An acidic surface with exposed hydrophobic groups poses a double problem: a binder must cover the greasy side chains without stripping water from carboxylates that get no partner in return. This site, on a bacterial cysteine-rich CPCC domain-containing protein, mixed glutamates and aspartates with phenylalanines, an isoleucine and glycine-containing loops that offered mainly backbone. The binder was an antibody Fv.

Target sequence: MKYTCPCCGYKTLEEEPPGTFDICSICFWEDDNVQFDDPDYEGGANEESLRQYQKAFLMRHVNQKLPDNNERDPNWIPLFEK

Starting design: VH: QVQLVQSGAEVKKPGSSVKVSCKASGGSISNKMVSWVRQAPGQGLEWMGGILALIGTTNYAQKFQGRVTITADESTSTAYMELSSLRSEDTAVYYCARGPNEKNPGRALGVWGQGTMVTVSS VL: QSVLTQPPSVSGAPGQRVTISCTGGNSNIVYMFYVHWYQQLPGAAPKLLIYGNDQRASGVPDRFSGSQSGTSASLAITGLQADDEADYYCQSSDSNYRYLFFGGGTQLTVL

All structures and outcomes described here were predicted by computation and assessed at the interface, and none was measured. Binder residues carry the prefix VH or VL, residues without a prefix belong to the target, and numbering is sequential along each chain.

In the starting model, VH K32 formed salt bridges with the target's E15 and D22, while VH R107 and VL R98 paired with E30. CDR-H2 lay against I23, S25 and F28, and both VH R107 and VL Y97 rested on F21. This design was the first parent, meaning the best design so far, from which each variant was made and against which it was judged.

For VH N31T + VL Y97L, the predicted outcome was a large loss of affinity. In the parent, VH N31 in CDR-H1 made a backbone-to-backbone hydrogen bond with I23, and VL Y97 in CDR-L3 covered F21, G44 and A45. The variant could not be placed reliably on the target. Leucine may have been a poor substitute for a broad, flat ring, but the blame could not be divided between the mutations.

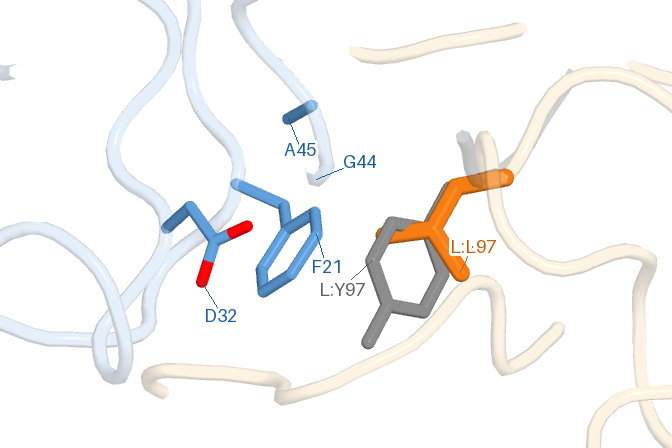
VL Y97L overlaid on the parent's pose near target F21, G44 and A45, with the old side chain gray, the new one orange and target residues blue. The close-ups each come from a single predicted structure, whose polar contacts are dashed; the text counts only contacts that most of the models share.

With VH R107K, binding was expected to deteriorate sharply. The CDR-H3 arginine had both leaned on F21 and paired with E30, and the lysine variant gave no dependable complex. Because the charge was conserved, the likely inference is that the reach or flat shape of the guanidinium group mattered too.

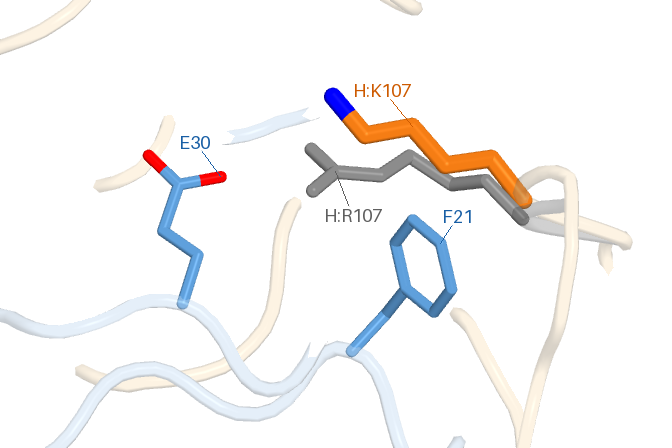
VH R107K overlaid on the parent's pose beside target F21 and E30.

Next came VH P105Y, which was predicted to reduce binding greatly. This CDR-H3 proline had only grazed G19, F21 and N33, and the variant's binding mode was uncertain, so contacts did not explain the loss. Proline restricts the backbone, and it may have been holding the loop in shape.

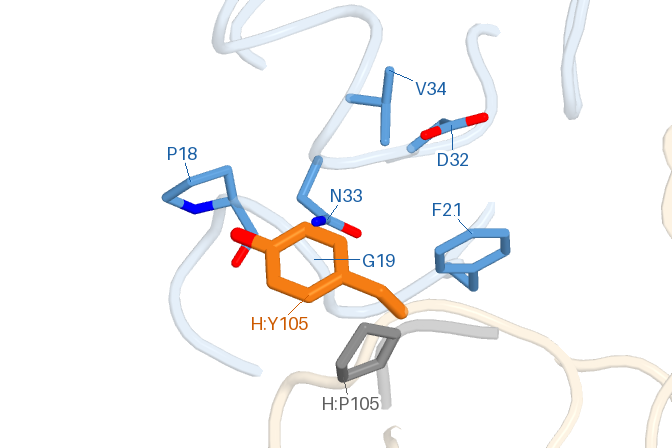
VH P105Y overlaid on the parent's pose among target G19, F21 and N33.

VH I55K + VH N104I was computed to be affinity-enhancing. In CDR-H2, VH I55 had lain against F28, whereas the lysine lay along I23 and formed a salt bridge with E30. In CDR-H3, VH I104 lost the asparagine's backbone hydrogen bond to G19 and only brushed G19, T20 and F21. Lysine plausibly suited a spot where a hydrophobic patch met an acid, since it has a hydrocarbon stem and a charged tip, although neither mutation was tested alone. Both were carried forward in the new parent.

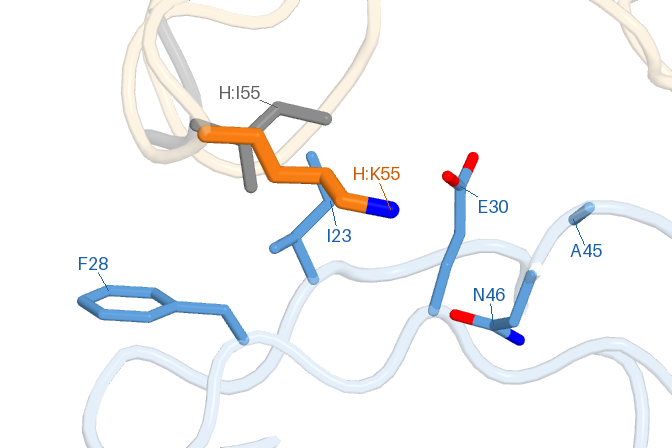
VH I55K with target I23, F28 and E30.

The prediction for VH L54Y + VH P105H was a loss of affinity. Tyrosine covered I23, S25 and F28, as the leucine had. Histidine kept only a faint touch on F21, giving up the proline's glancing contacts with G19 and N33, while VH I104 gained a backbone hydrogen bond to G19. These shifts explained little, though the result again fitted a structural role for the proline.

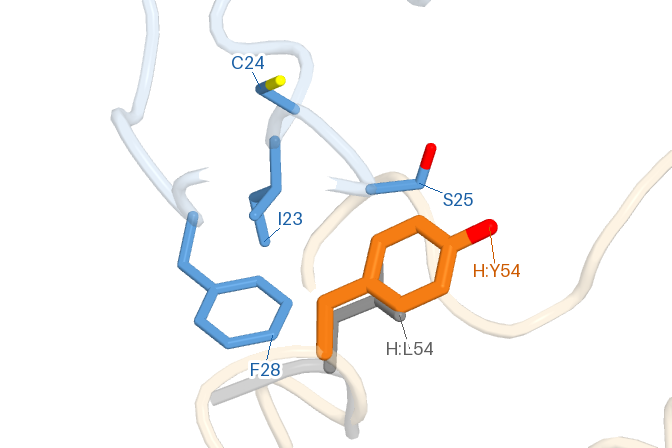
VH L54Y against target I23, S25 and F28.

In the VH G106L variant, modelled binding deteriorated severely. The CDR-H3 glycine had scarcely reached F21. Leucine packed against that ring, and VH K32 regained a salt bridge with E15, but VL F33 lost its contact with V34 and VL Y34 its hydrogen bond to N33. The added bulk may have displaced the light chain's contacts while offering N33 nothing in exchange.

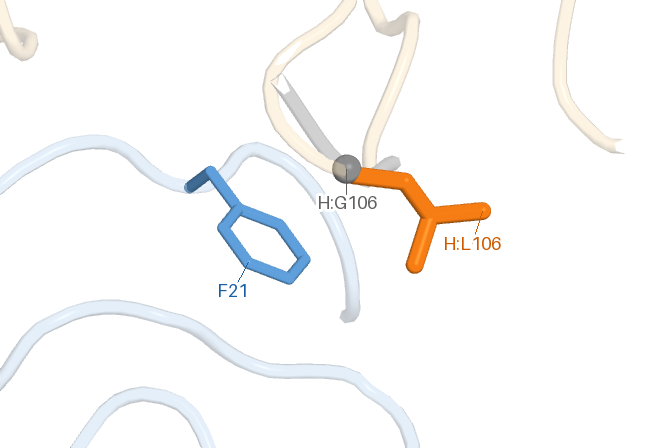
VH G106L beside target F21.

VL F33S was predicted to do essentially nothing to binding. The CDR-L1 phenylalanine had rested on V34, whereas serine made no lasting contact. Elsewhere, VH K55 gained a hydrogen bond to N46. Either the ring contributed little or the new bond offset its removal, and the parent was retained.

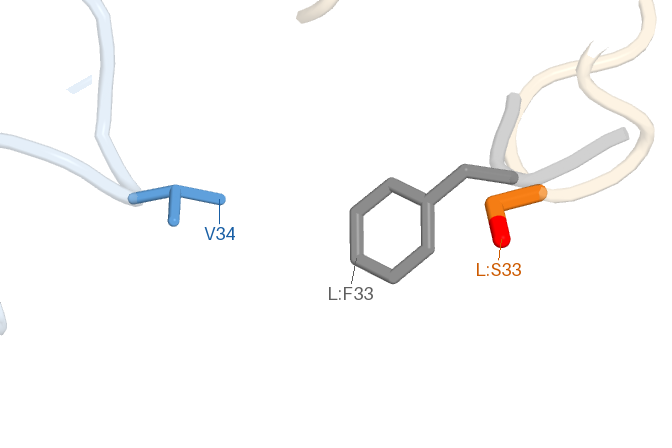
VL F33S beside target V34.

VH K103L emerged from the calculation as strongly affinity-reducing. This CDR-H3 lysine had hydrogen-bonded to the backbone of E16 and lain across G19 and T20. With leucine, no trustworthy pose was found. Leucine has neither a side-chain hydrogen-bond donor nor a positive charge, both probably useful beside so acidic a loop.

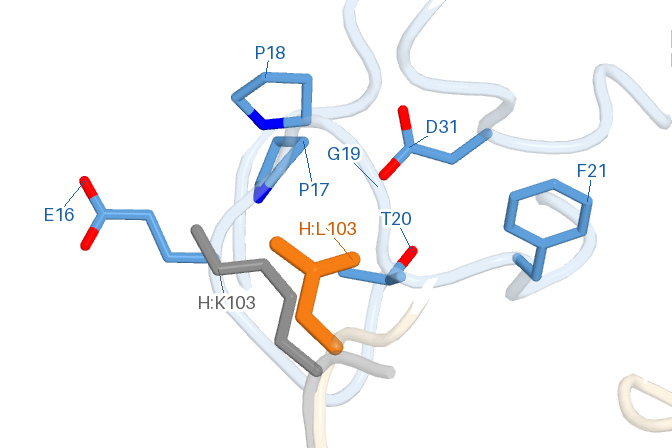
VH K103L overlaid on the parent's pose near target E16, G19 and T20.

For VL S95R, the predicted outcome was a gain of affinity. The CDR-L3 serine had just skimmed G44, and arginine made similarly light contact with Y41, G43 and G44, while the salt bridge from VH K32 to E15 returned. Such faint local contacts hardly explained the gain, but extra positive charge near an acidic surface may have helped. This variant became the parent.

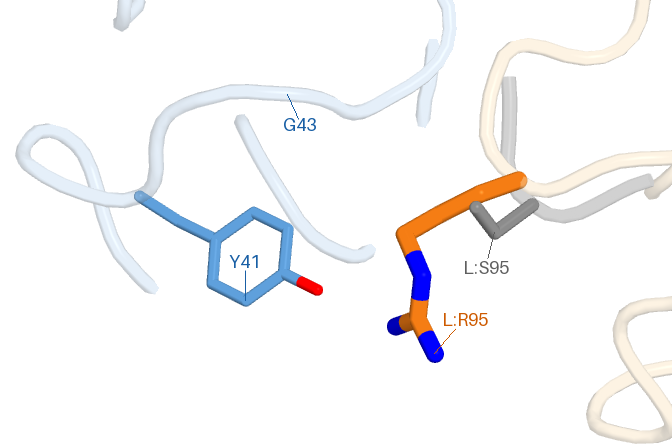
VL S95R near target Y41 and G43.

With VH S30A + VL Y97M, binding was expected to weaken. Serine and alanine at the CDR-H1 position were equally marginal to I23. Methionine kept the tyrosine's contacts with F21 and A45 but lost G44, and VL R95 gained a hydrogen bond to Y41. A ring can lie flat on glycine backbone, which could explain why both variants lacking VL Y97 suffered, although each carried another mutation.

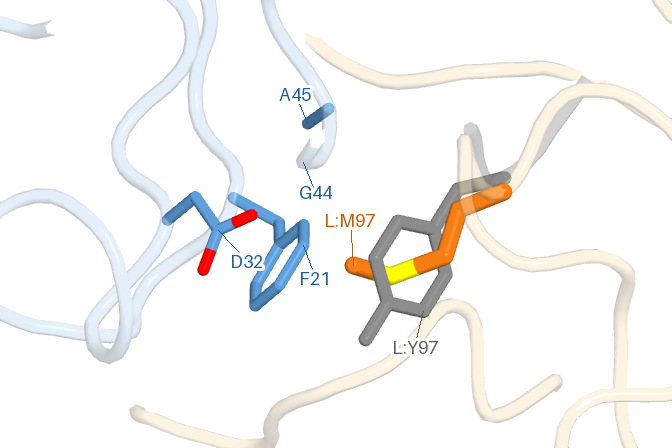
VL Y97M with target F21, G44 and A45.

The pairing VH R107K + VL N96L was predicted to reduce binding substantially. Lysine kept the salt bridge to E30 and packed against F21. In CDR-L3, leucine replaced the asparagine's hydrogen bonds to the G43 and G44 backbone with simple packing on G43. VH K103 gained contact with T20, and VH K32 lost E15. The missing hydrogen bonds were a plausible cost, but VH R107K had already been damaging alone.

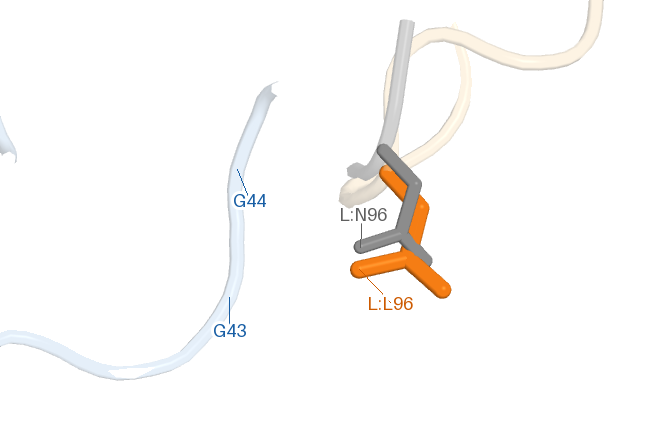
VL N96L beside target G43 and G44.

VH G106Y was modelled as affinity-enhancing. Where glycine had only grazed F21, tyrosine packed against F21 and N33 and hydrogen-bonded to N33. VH P105 also settled onto G19, and VH R107 onto F21. The contacts of VL F33 with V34 and VL Y34 with N33 disappeared, just as they had with leucine here. The difference may have been that tyrosine supplied N33 with a replacement partner. The mutation was carried forward into the parent.

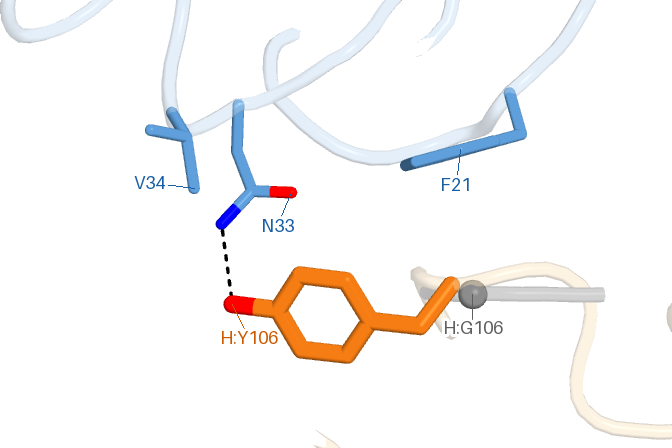
VH G106Y with target F21, N33 and V34.

The computed outcome for VH Y106W + VL R95N was a large loss of affinity. Tryptophan still covered F21 and N33 but made no hydrogen bond to N33. VL R95 had by now acquired a hydrogen bond to Y41, whereas asparagine merely brushed G44. VL N96 also lost its bond to G43, and VH K103 traded packing on P18 for a bond to the E16 backbone. Both mutations removed polar contacts, so either could have been responsible.

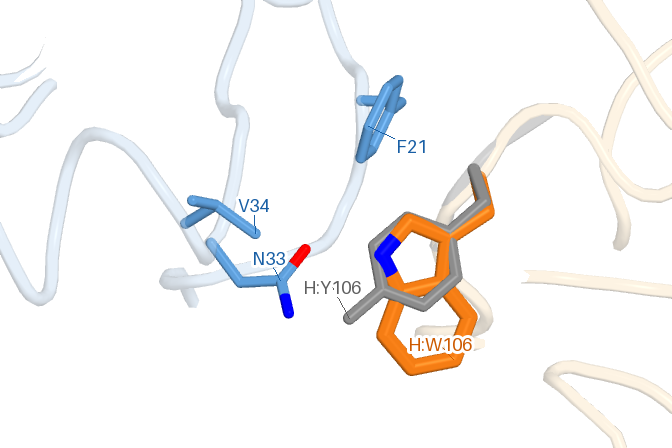
VH Y106W against target F21, N33 and V34.

For VH K32H + VH R107I, predicted binding fell steeply. VH K32 in CDR-H1 had bridged E15 and D22 and hydrogen-bonded to the T20 backbone, while VH R107 had engaged F21 and E30. The variant had no convincing placement. Histidine is mostly uncharged at neutral pH and isoleucine is nonpolar, so these acids presumably lost charged partners.

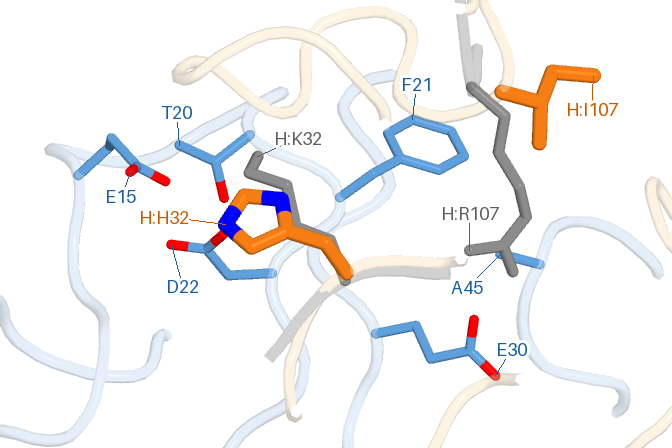
VH K32H + VH R107I overlaid on the parent's pose near target E15, F21, D22 and E30.

VL R98Y was predicted to leave binding about where it was. Although this CDR-L3 arginine had paired with E30 at the start, it had no persistent contact in the current parent. Tyrosine gained a hydrogen bond to E47, but VH K55 lost its packing and salt bridge with E30, and VL N96 its bond to G43. Gains and losses may have cancelled, and the mutation was not kept.

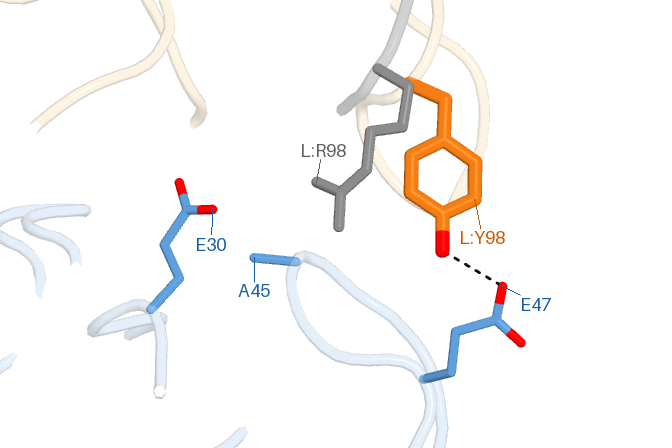
VL R98Y near target E30, A45 and E47.

VH P105E was computed to be strongly affinity-reducing. In this parent the proline packed against G19 and F21, whereas glutamate contacted G19 and N33. The neighbouring VH Y106 came off F21, and VH K103 exchanged packing on P18 for a hydrogen bond to its backbone. Charge repulsion may have contributed, but the tyrosine and histidine variants had also fared worse, suggesting that loss of the proline's shape was the shared problem.

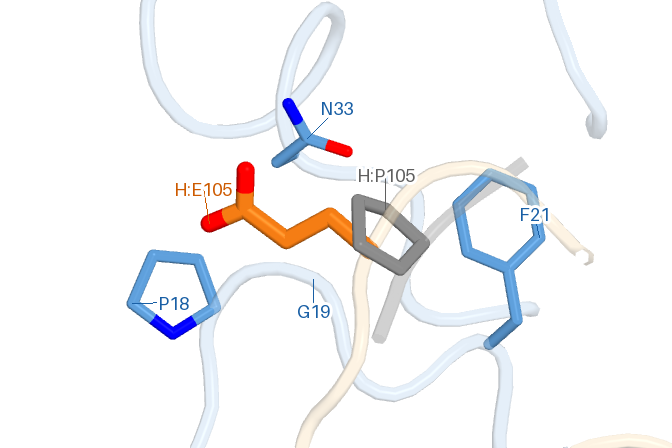
VH P105E among target P18, G19, F21 and N33.

The best design overall therefore carried VH I55K + VH N104I + VH G106Y + VL S95R. It was predicted to bind far better than the starting design, and its interface was modelled with confidence.

Final design: VH: QVQLVQSGAEVKKPGSSVKVSCKASGGSISNKMVSWVRQAPGQGLEWMGGILALKGTTNYAQKFQGRVTITADESTSTAYMELSSLRSEDTAVYYCARGPNEKIPYRALGVWGQGTMVTVSS VL: QSVLTQPPSVSGAPGQRVTISCTGGNSNIVYMFYVHWYQQLPGAAPKLLIYGNDQRASGVPDRFSGSQSGTSASLAITGLQADDEADYYCQSSDRNYRYLFFGGGTQLTVL

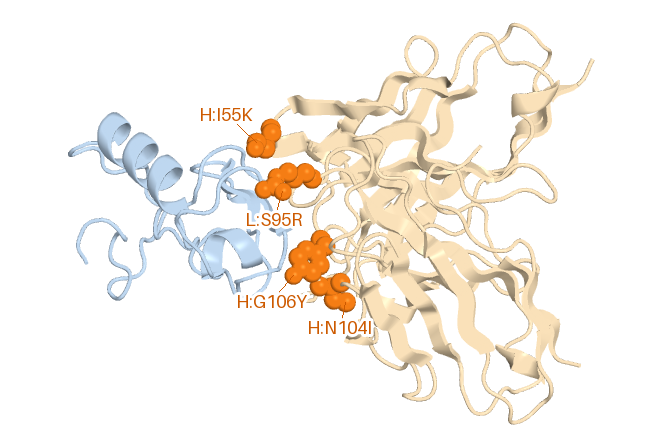
The whole final complex, with the target pale blue, the binder pale orange and the side chains that differ from the start as orange spheres.

Against this target, the predictions favored well-placed positive charge: lysine at VH 32 for E15 and D22, lysine at VH 55 and specifically arginine at VH 107 for E30, lysine at VH 103 along the loop around G19, and arginine at VL 95 near Y41. They favored surrounding F21 with proline at VH 105 and tyrosines at VL 97 and VH 106, the latter also hydrogen-bonding to N33. Leucines at VH 52 and VH 54 covered I23, and asparagines at VH 31 and VL 96 held the target's backbone, though none of these was tested alone. VL 33 and VL 98 tolerated the substitutions tried. The predictions disfavored replacing the CDR-H3 proline, removing engaged cations, and adding bulk that displaced a hydrogen bond without supplying another.